# Designing a minibinder for a GFA family protein

The target is a GFA family protein from Robiginitomaculaceae.

Target sequence: MTENETPKVHGHCLCKGIRFTMDAPAYLNACHCDDCRRFGGGPFIGPDFADLSFDADPTLQWYRSSDWAERGFCSRCGSSMFYRIIKNPSKIGVTIGALQDLPNGLSIKTEFFIDRKPDCYVFEGERERLTAEQVFALYPEDEA

Starting minibinder: QDLSDEEFVEELLKIFRQARREMRANPNAYDDPNVRSAMAAAPFHHGTYEDVQARKTGTKSPRARARQ

In silico complex, binder last:
């Protein structure tokens, strides 16, 4: 038992057919890409990927949204909840909308793909807002 | 079966290189499968890239600092 265990938070879909536990996040990111907005009806806001412990998942379905990614939803109630990268399927992105309790003081660290955000809304506050070109530039071209 | 963080970053860099090539050829190639894949990975796996880079330099990543 470590002295500095991260607290746990719980999440579920609307009908509670999917229920899970994860470590409480320290910060969030927002993705404005077209896939995220079409999947959930708005930006996908959540922490970096997590190791989820599922307490129940009989209605969980995965839709292969691209060659790299799957999106997780509840087949009974339709809640759009998760994404994962096929190469790391146990590392799951979770929308904050699925979390039952959020720690106070969470903030969005970075807005990804701001060039894809509709202009009808704005998230207040100071943070990085990166276009697709800027995001891709974060990664070196020649590193293996 | 999951890759190690280092292996995952190698795969991540491959998809970003391909997506960058597609966008250079067509700046509006947002529907390209490789571009869509890179866009799915970046927002929620960039922390893994930062962790790997920090280990290479003996420093703490943003996620490691946030847990102090």
């Amino acid at each position: 038992m470590t002295e500095n265990e991260t607290p746990k938070v719980h999440g579920h879909c609307l009908c509670k057919g999917i229920r899970f536990t994860m470590d409480a996040p320290a910060y969030l990111n927002a993705c404005h890409c077209d896939d995220c907005r079409r999947f959930g009806g708005g930006p996908f806001i959540g922490p970096d990927f997590a190791d989820l412990s599922f307490d129940a998942d009989p209605t969980l379905q995965w839709y292969r949204s691209s060659d790299w990614a799957e999106r997780g939803f509840c087949s009974r109630c339709g809640s759009s909840m998760f994404y994962r990268i096929i190469k790391n399927p146990s590392k799951i992105g979770v929308t904050i909308g699925a979390l039952q309790d959020l720690p106070n003081g969470l903030s969005i660290k970075t807005e990804f793909f701001i060039d894809r955000k509709p202009d009808c809304y704005v998230f207040e506050g100071e943070r990085e807002r990166l276009t697709a070109e800027q995001v891709f530039a974060l990664y070196p071209e020649d590193e293996a | 079966q999951d890759l190690s963080d280092e292996e995952f970053v190698e795969e991540l860099l491959k998809i970003f290189r391909q997506a960058r090539r597609e966008m250079r050829a067509n700046p509006n190639a947002y529907d390209d499968p490789n571009v869509r894949s890179a866009m799915a990975a970046a927002p929620f796996h960039h922390g893994t890239y930062e962790d790997v880079q920090a280990r290479k330099t003996g420093t703490k990543s943003p996620r490691a600092r946030a847990r102090q």

All structures here were modeled, so every effect on binding is a prediction rather than a measurement.

## Design 1

Swapping Arg36 to Asp in the binder's second helix reduced predicted binding. Arginine had formed a salt bridge with target Asp35 and a hydrogen bond to the backbone of target Ser65. Aspartate lost both and put a negative charge beside Asp35, a likely source of repulsion.

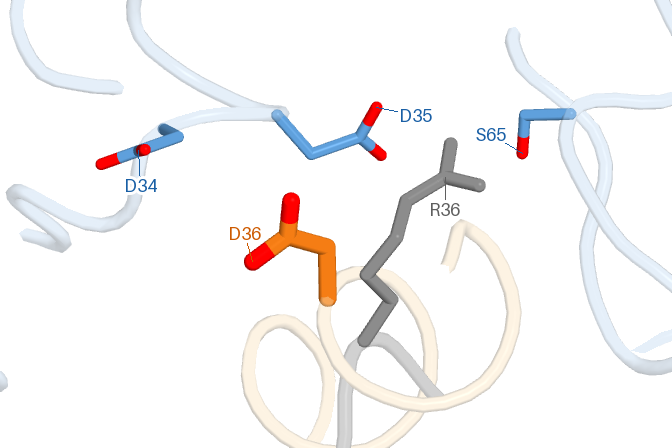
Arg36 to Asp near target Asp35 and Ser65, with the old side chain gray, the new one orange and target residues blue. Each close-up shows one of several predicted models, with close polar atoms joined by dashes; the discussion ignores those that don't recur across predictions.

## Design 2

Met39 to Ile in helix 2, paired with Arg63 to Asn in helix 3, was disfavored by the calculation. Isoleucine kept methionine's contacts with target Cys33, Phe113 and Phe136. Asparagine gave up a salt bridge to target Asp48 and nearby packing for a hydrogen bond to target Lys109. That may have been a poor trade, though neither swap was tested alone.

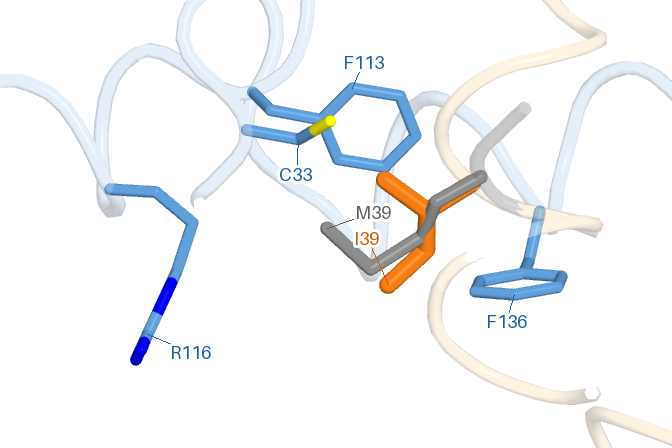
Met39 to Ile beside target Cys33, Phe113 and Phe136.

## Design 3

With Lys56 to Leu in helix 2, predicted binding was essentially unchanged. A salt bridge to target Glu143 disappeared and leucine found no lasting partner, suggesting that this pairing near the target's terminus contributed little. The starting sequence remained the baseline.

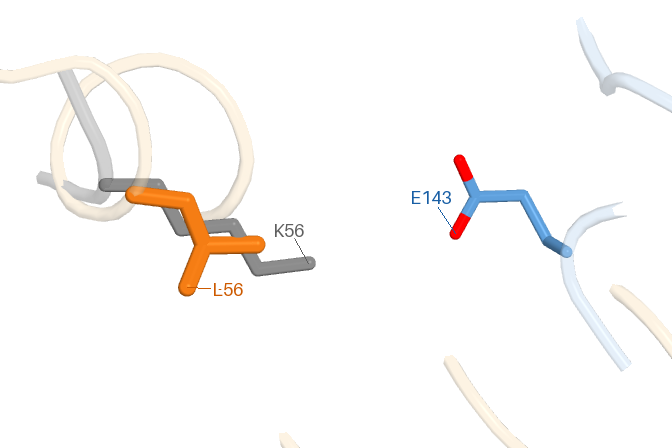
Lys56 to Leu near target Glu143.

## Design 4

Pro33 to Gly in helix 2 lowered predicted affinity. Both residues only grazed the target, so their contacts explain little. Flexible glycine may have loosened a stretch of backbone that proline had held in shape.

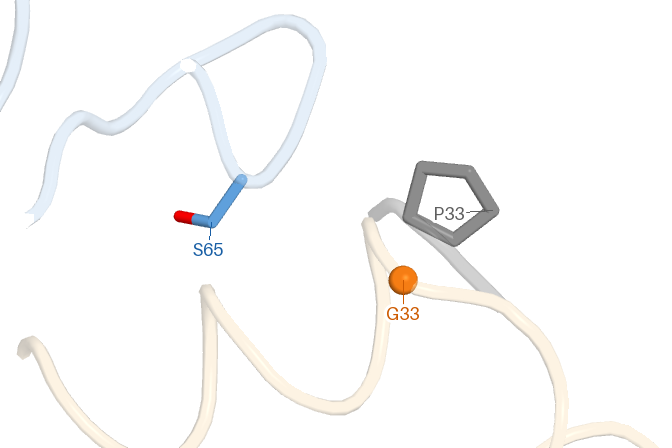
Pro33 to Gly near target Ser65, with the old binder overlaid on the new pose.

## Design 5

Together, Pro33 to Val and Ala42 to Pro in helix 2 were predicted to impair binding severely. Valine made no consistent contact, and position 42 shifted from target Phe112 and Phe113 to Tyr83. Proline cannot donate a backbone hydrogen bond and may have distorted the helix, but removing Pro33 could also have contributed.

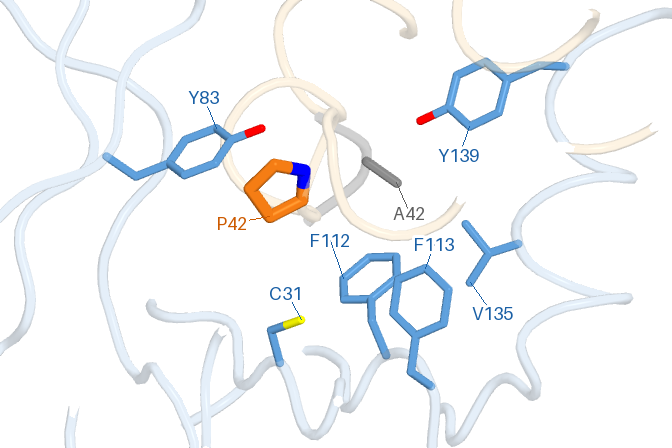
Ala42 to Pro among target Tyr83, Phe112 and Phe113.

## Design 6

The calculation disfavored Asp2 to Trp, in the binder's opening loop, combined with Tyr49 to Phe in helix 2. Tryptophan rested against target Pro89 but lost aspartate's hydrogen bonds to target Ser90. Phenylalanine preserved the packing against target Tyr139 and Pro140. The contacts changed more at position 2, although either swap could have been responsible.

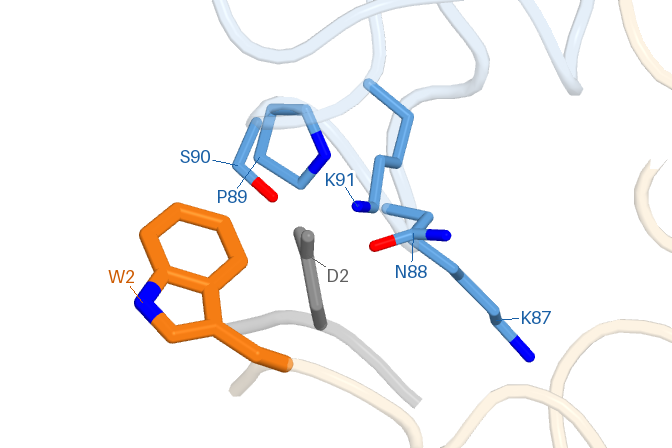
Asp2 to Trp beside target Asn88, Pro89 and Ser90.

## Design 7

Asp2 to Glu was predicted to be harmless. The longer side chain retained the hydrogen bonds to target Ser90, suggesting that this loop accepts either acid. With no clear gain, the baseline kept aspartate.

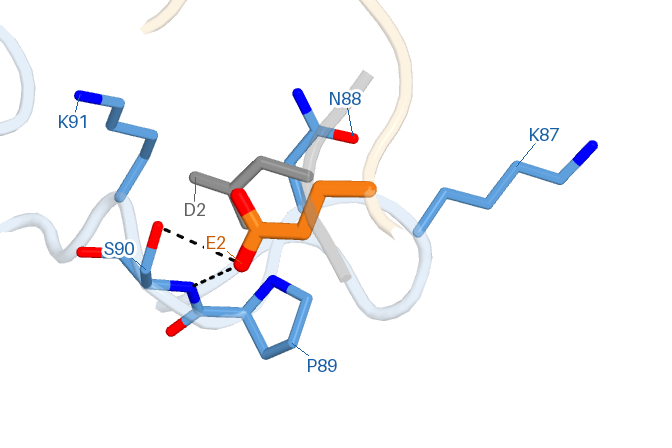
Asp2 to Glu beside target Asn88, Pro89 and Ser90.

## Design 8

Predicted affinity was lower after swapping Arg24 to Lys in helix 1. Both residues formed a salt bridge with target Glu141, leaving no obvious explanation. Arginine's broader charged group may suit that partner better.

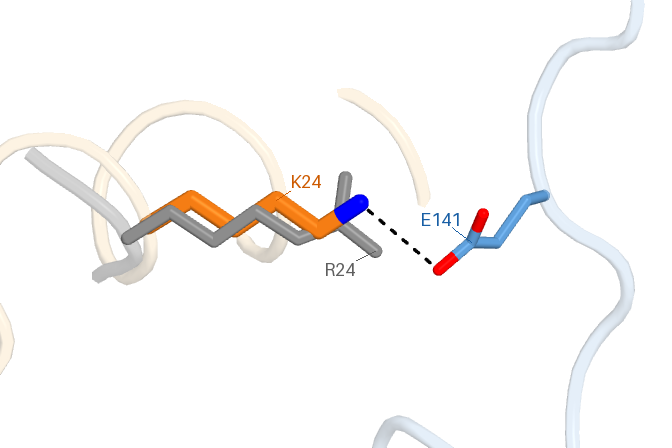
Arg24 to Lys near target Glu141.

## Design 9

Phe44 to Trp with Tyr49 to Phe, both in helix 2, reduced predicted binding. Tryptophan retained the packing against target Asn29, Cys31, Phe44, Gly46 and Tyr83 and also reached Pro47 and Phe49, while position 49 kept its partners. The larger ring may have fitted awkwardly, or the missing Tyr49 hydroxyl may have mattered.

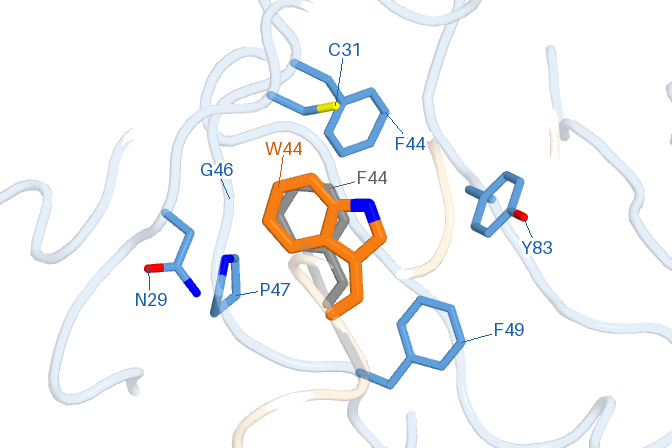
Binder Phe44 to Trp among target Cys31, Phe44, Pro47 and Tyr83.

## Design 10

Leu3 to Gln in the opening loop, plus Arg36 to Lys, was predicted to be harmful. Glutamine lost leucine's packing against target Lys87 and its backbone hydrogen bond to target Asn88. Lysine preserved the salt bridge to target Asp35 but not the bond to Ser65. Either loss could have contributed.

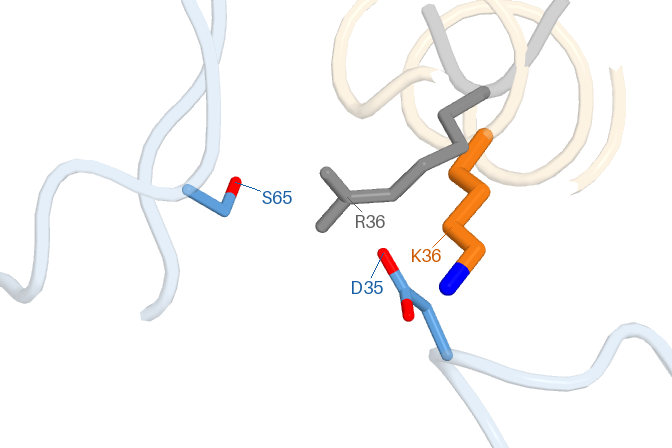
Arg36 to Lys near target Asp35 and Ser65.

## Design 11

Ala40 to Tyr in helix 2 was predicted to impair binding. Alanine's backbone had hydrogen-bonded to target Tyr83, whereas tyrosine lost that bond and leaned against target Cys33. The ring was probably too bulky for the original arrangement.

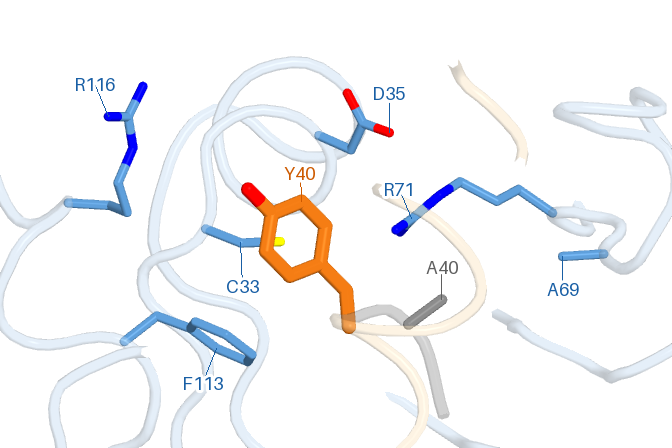
Ala40 to Tyr near target Cys33, Asp35 and Arg71.

## Design 12

Combining Phe44 to Val with Ala66 to Leu, in helix 3, gave lower predicted affinity. Valine kept the backbone hydrogen bond to target Phe49 and touched Tyr83 and Gly93, but left Asn29, Cys31, Phe44 and Gly46 on the target. Position 66 had little contact before or after. An underfilled pocket is plausible, though the swaps were not separated.

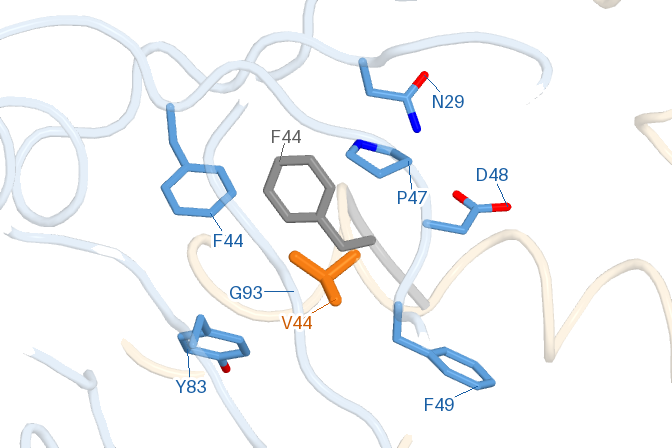
Binder Phe44 to Val near target Phe44, Phe49 and Tyr83.

## Design 13

Phe44 to Tyr improved predicted binding. The ring kept most of its packing, and the residue gained hydrogen bonds to the backbone of target Cys31 and Phe44. Tyrosine's hydroxyl probably satisfied polar groups that phenylalanine could not. This design became the baseline.

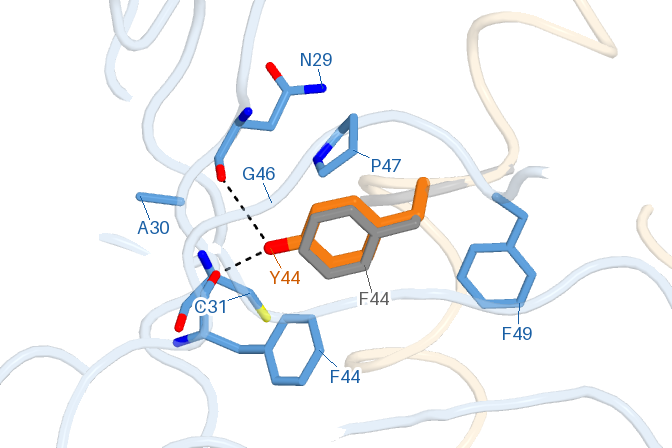
Binder Phe44 to Tyr among target Cys31, Phe44 and Phe49.

## Design 14

His46 to Arg in helix 2 raised predicted affinity. Histidine had lain against target Leu138 and Tyr139, hydrogen-bonding to the latter. Arginine kept the Leu138 contact, bonded to Tyr139 through its own backbone and added a salt bridge to target Glu128. Its reach and positive charge likely explain the gain, and it joined Tyr44 in the baseline.

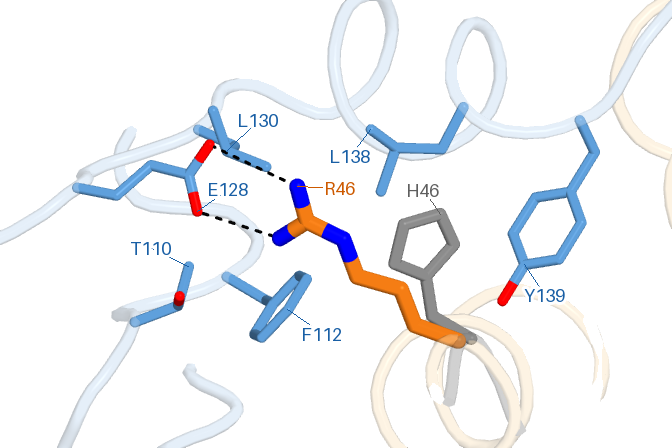
His46 to Arg near target Glu128, Leu138 and Tyr139.

## Design 15

The calculation disfavored Ser37 to Asp in helix 2. Serine had hydrogen-bonded to target Ser66 and touched target Trp68. Aspartate kept these contacts and added others, including a hydrogen bond to target Ser65, but brought its charge close to target Asp35. Repulsion may have outweighed the additions, and the baseline kept serine.

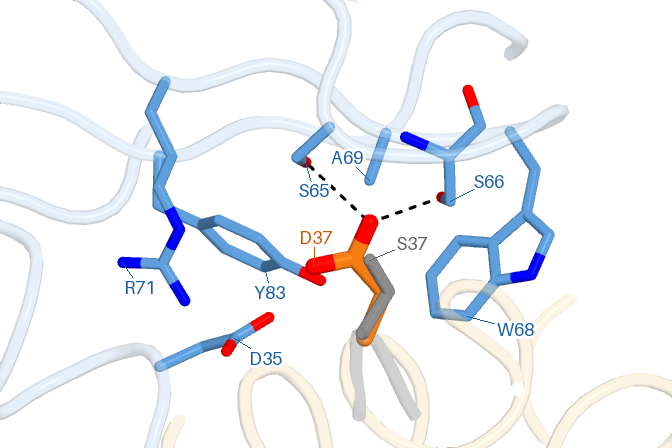
Ser37 to Asp among target Asp35, Ser65, Ser66 and Trp68.

## Design 16

Pro43 to Ala and His45 to Phe, both in helix 2, were jointly predicted to be helpful. Alanine stayed against target Cys31 and Phe112 but lost Phe113. Phenylalanine kept histidine's contact with target Phe49 and added Tyr139, while binder Tyr44 lost its bond to target Cys31. A more regular helix or better aromatic packing could explain the gain, so neither swap earns sole credit. Both were kept.

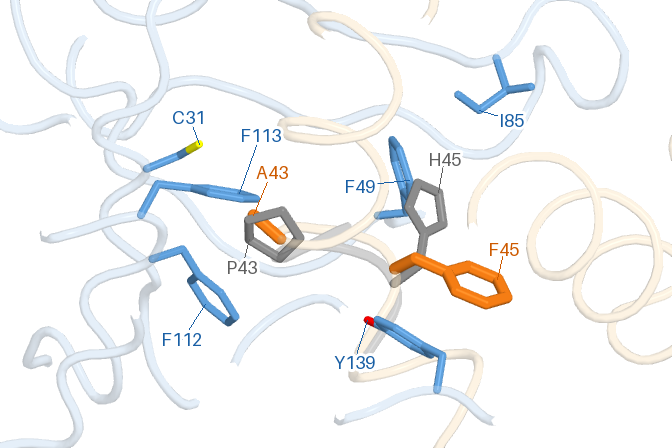
Pro43 to Ala and His45 to Phe near target Cys31, Phe49, Phe112 and Tyr139.

## What the predictions favor

The best design carried Ala43, Tyr44, Phe45 and Arg46, and its predicted binding was greatly improved over the start.

Final sequence: QDLSDEEFVEELLKIFRQARREMRANPNAYDDPNVRSAMAAAAYFRGTYEDVQARKTGTKSPRARARQ

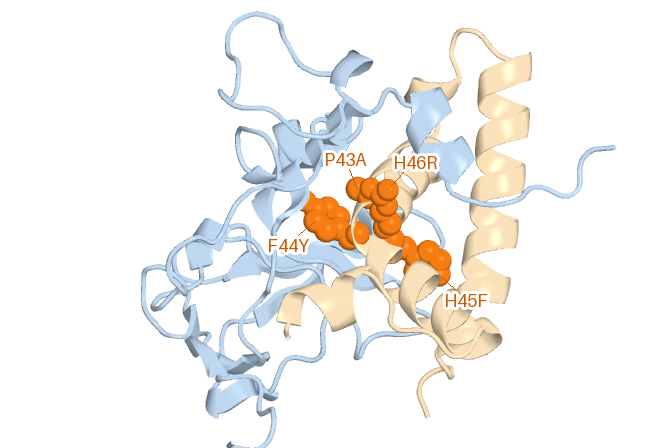
The final complex, with the target pale blue, the binder pale orange and changed side chains as orange spheres.

Binder helix 2 carried much of the modeled interface. The predictions favor tyrosine at position 44, for both packing and hydrogen bonding to the target backbone, and arginine at 46 to reach target Glu128. Alanine at 43 and phenylalanine at 45 were favored as a pair against the target's aromatic surface.

In helix 1, Phe8, Leu12 and Phe16 supplied nonpolar contacts, though they were never varied, and Arg24 was preferred to lysine beside target Glu141. Elsewhere on the binder, the calculations support keeping Pro33, a positively charged Arg36 and small residues at 37, 40 and 42. Positions 2 and 56 tolerated glutamate and leucine, respectively.

Above all, the predictions argue against acidic side chains near target Asp35, a bulky ring at binder position 40, and the combination of Val33 with Pro42.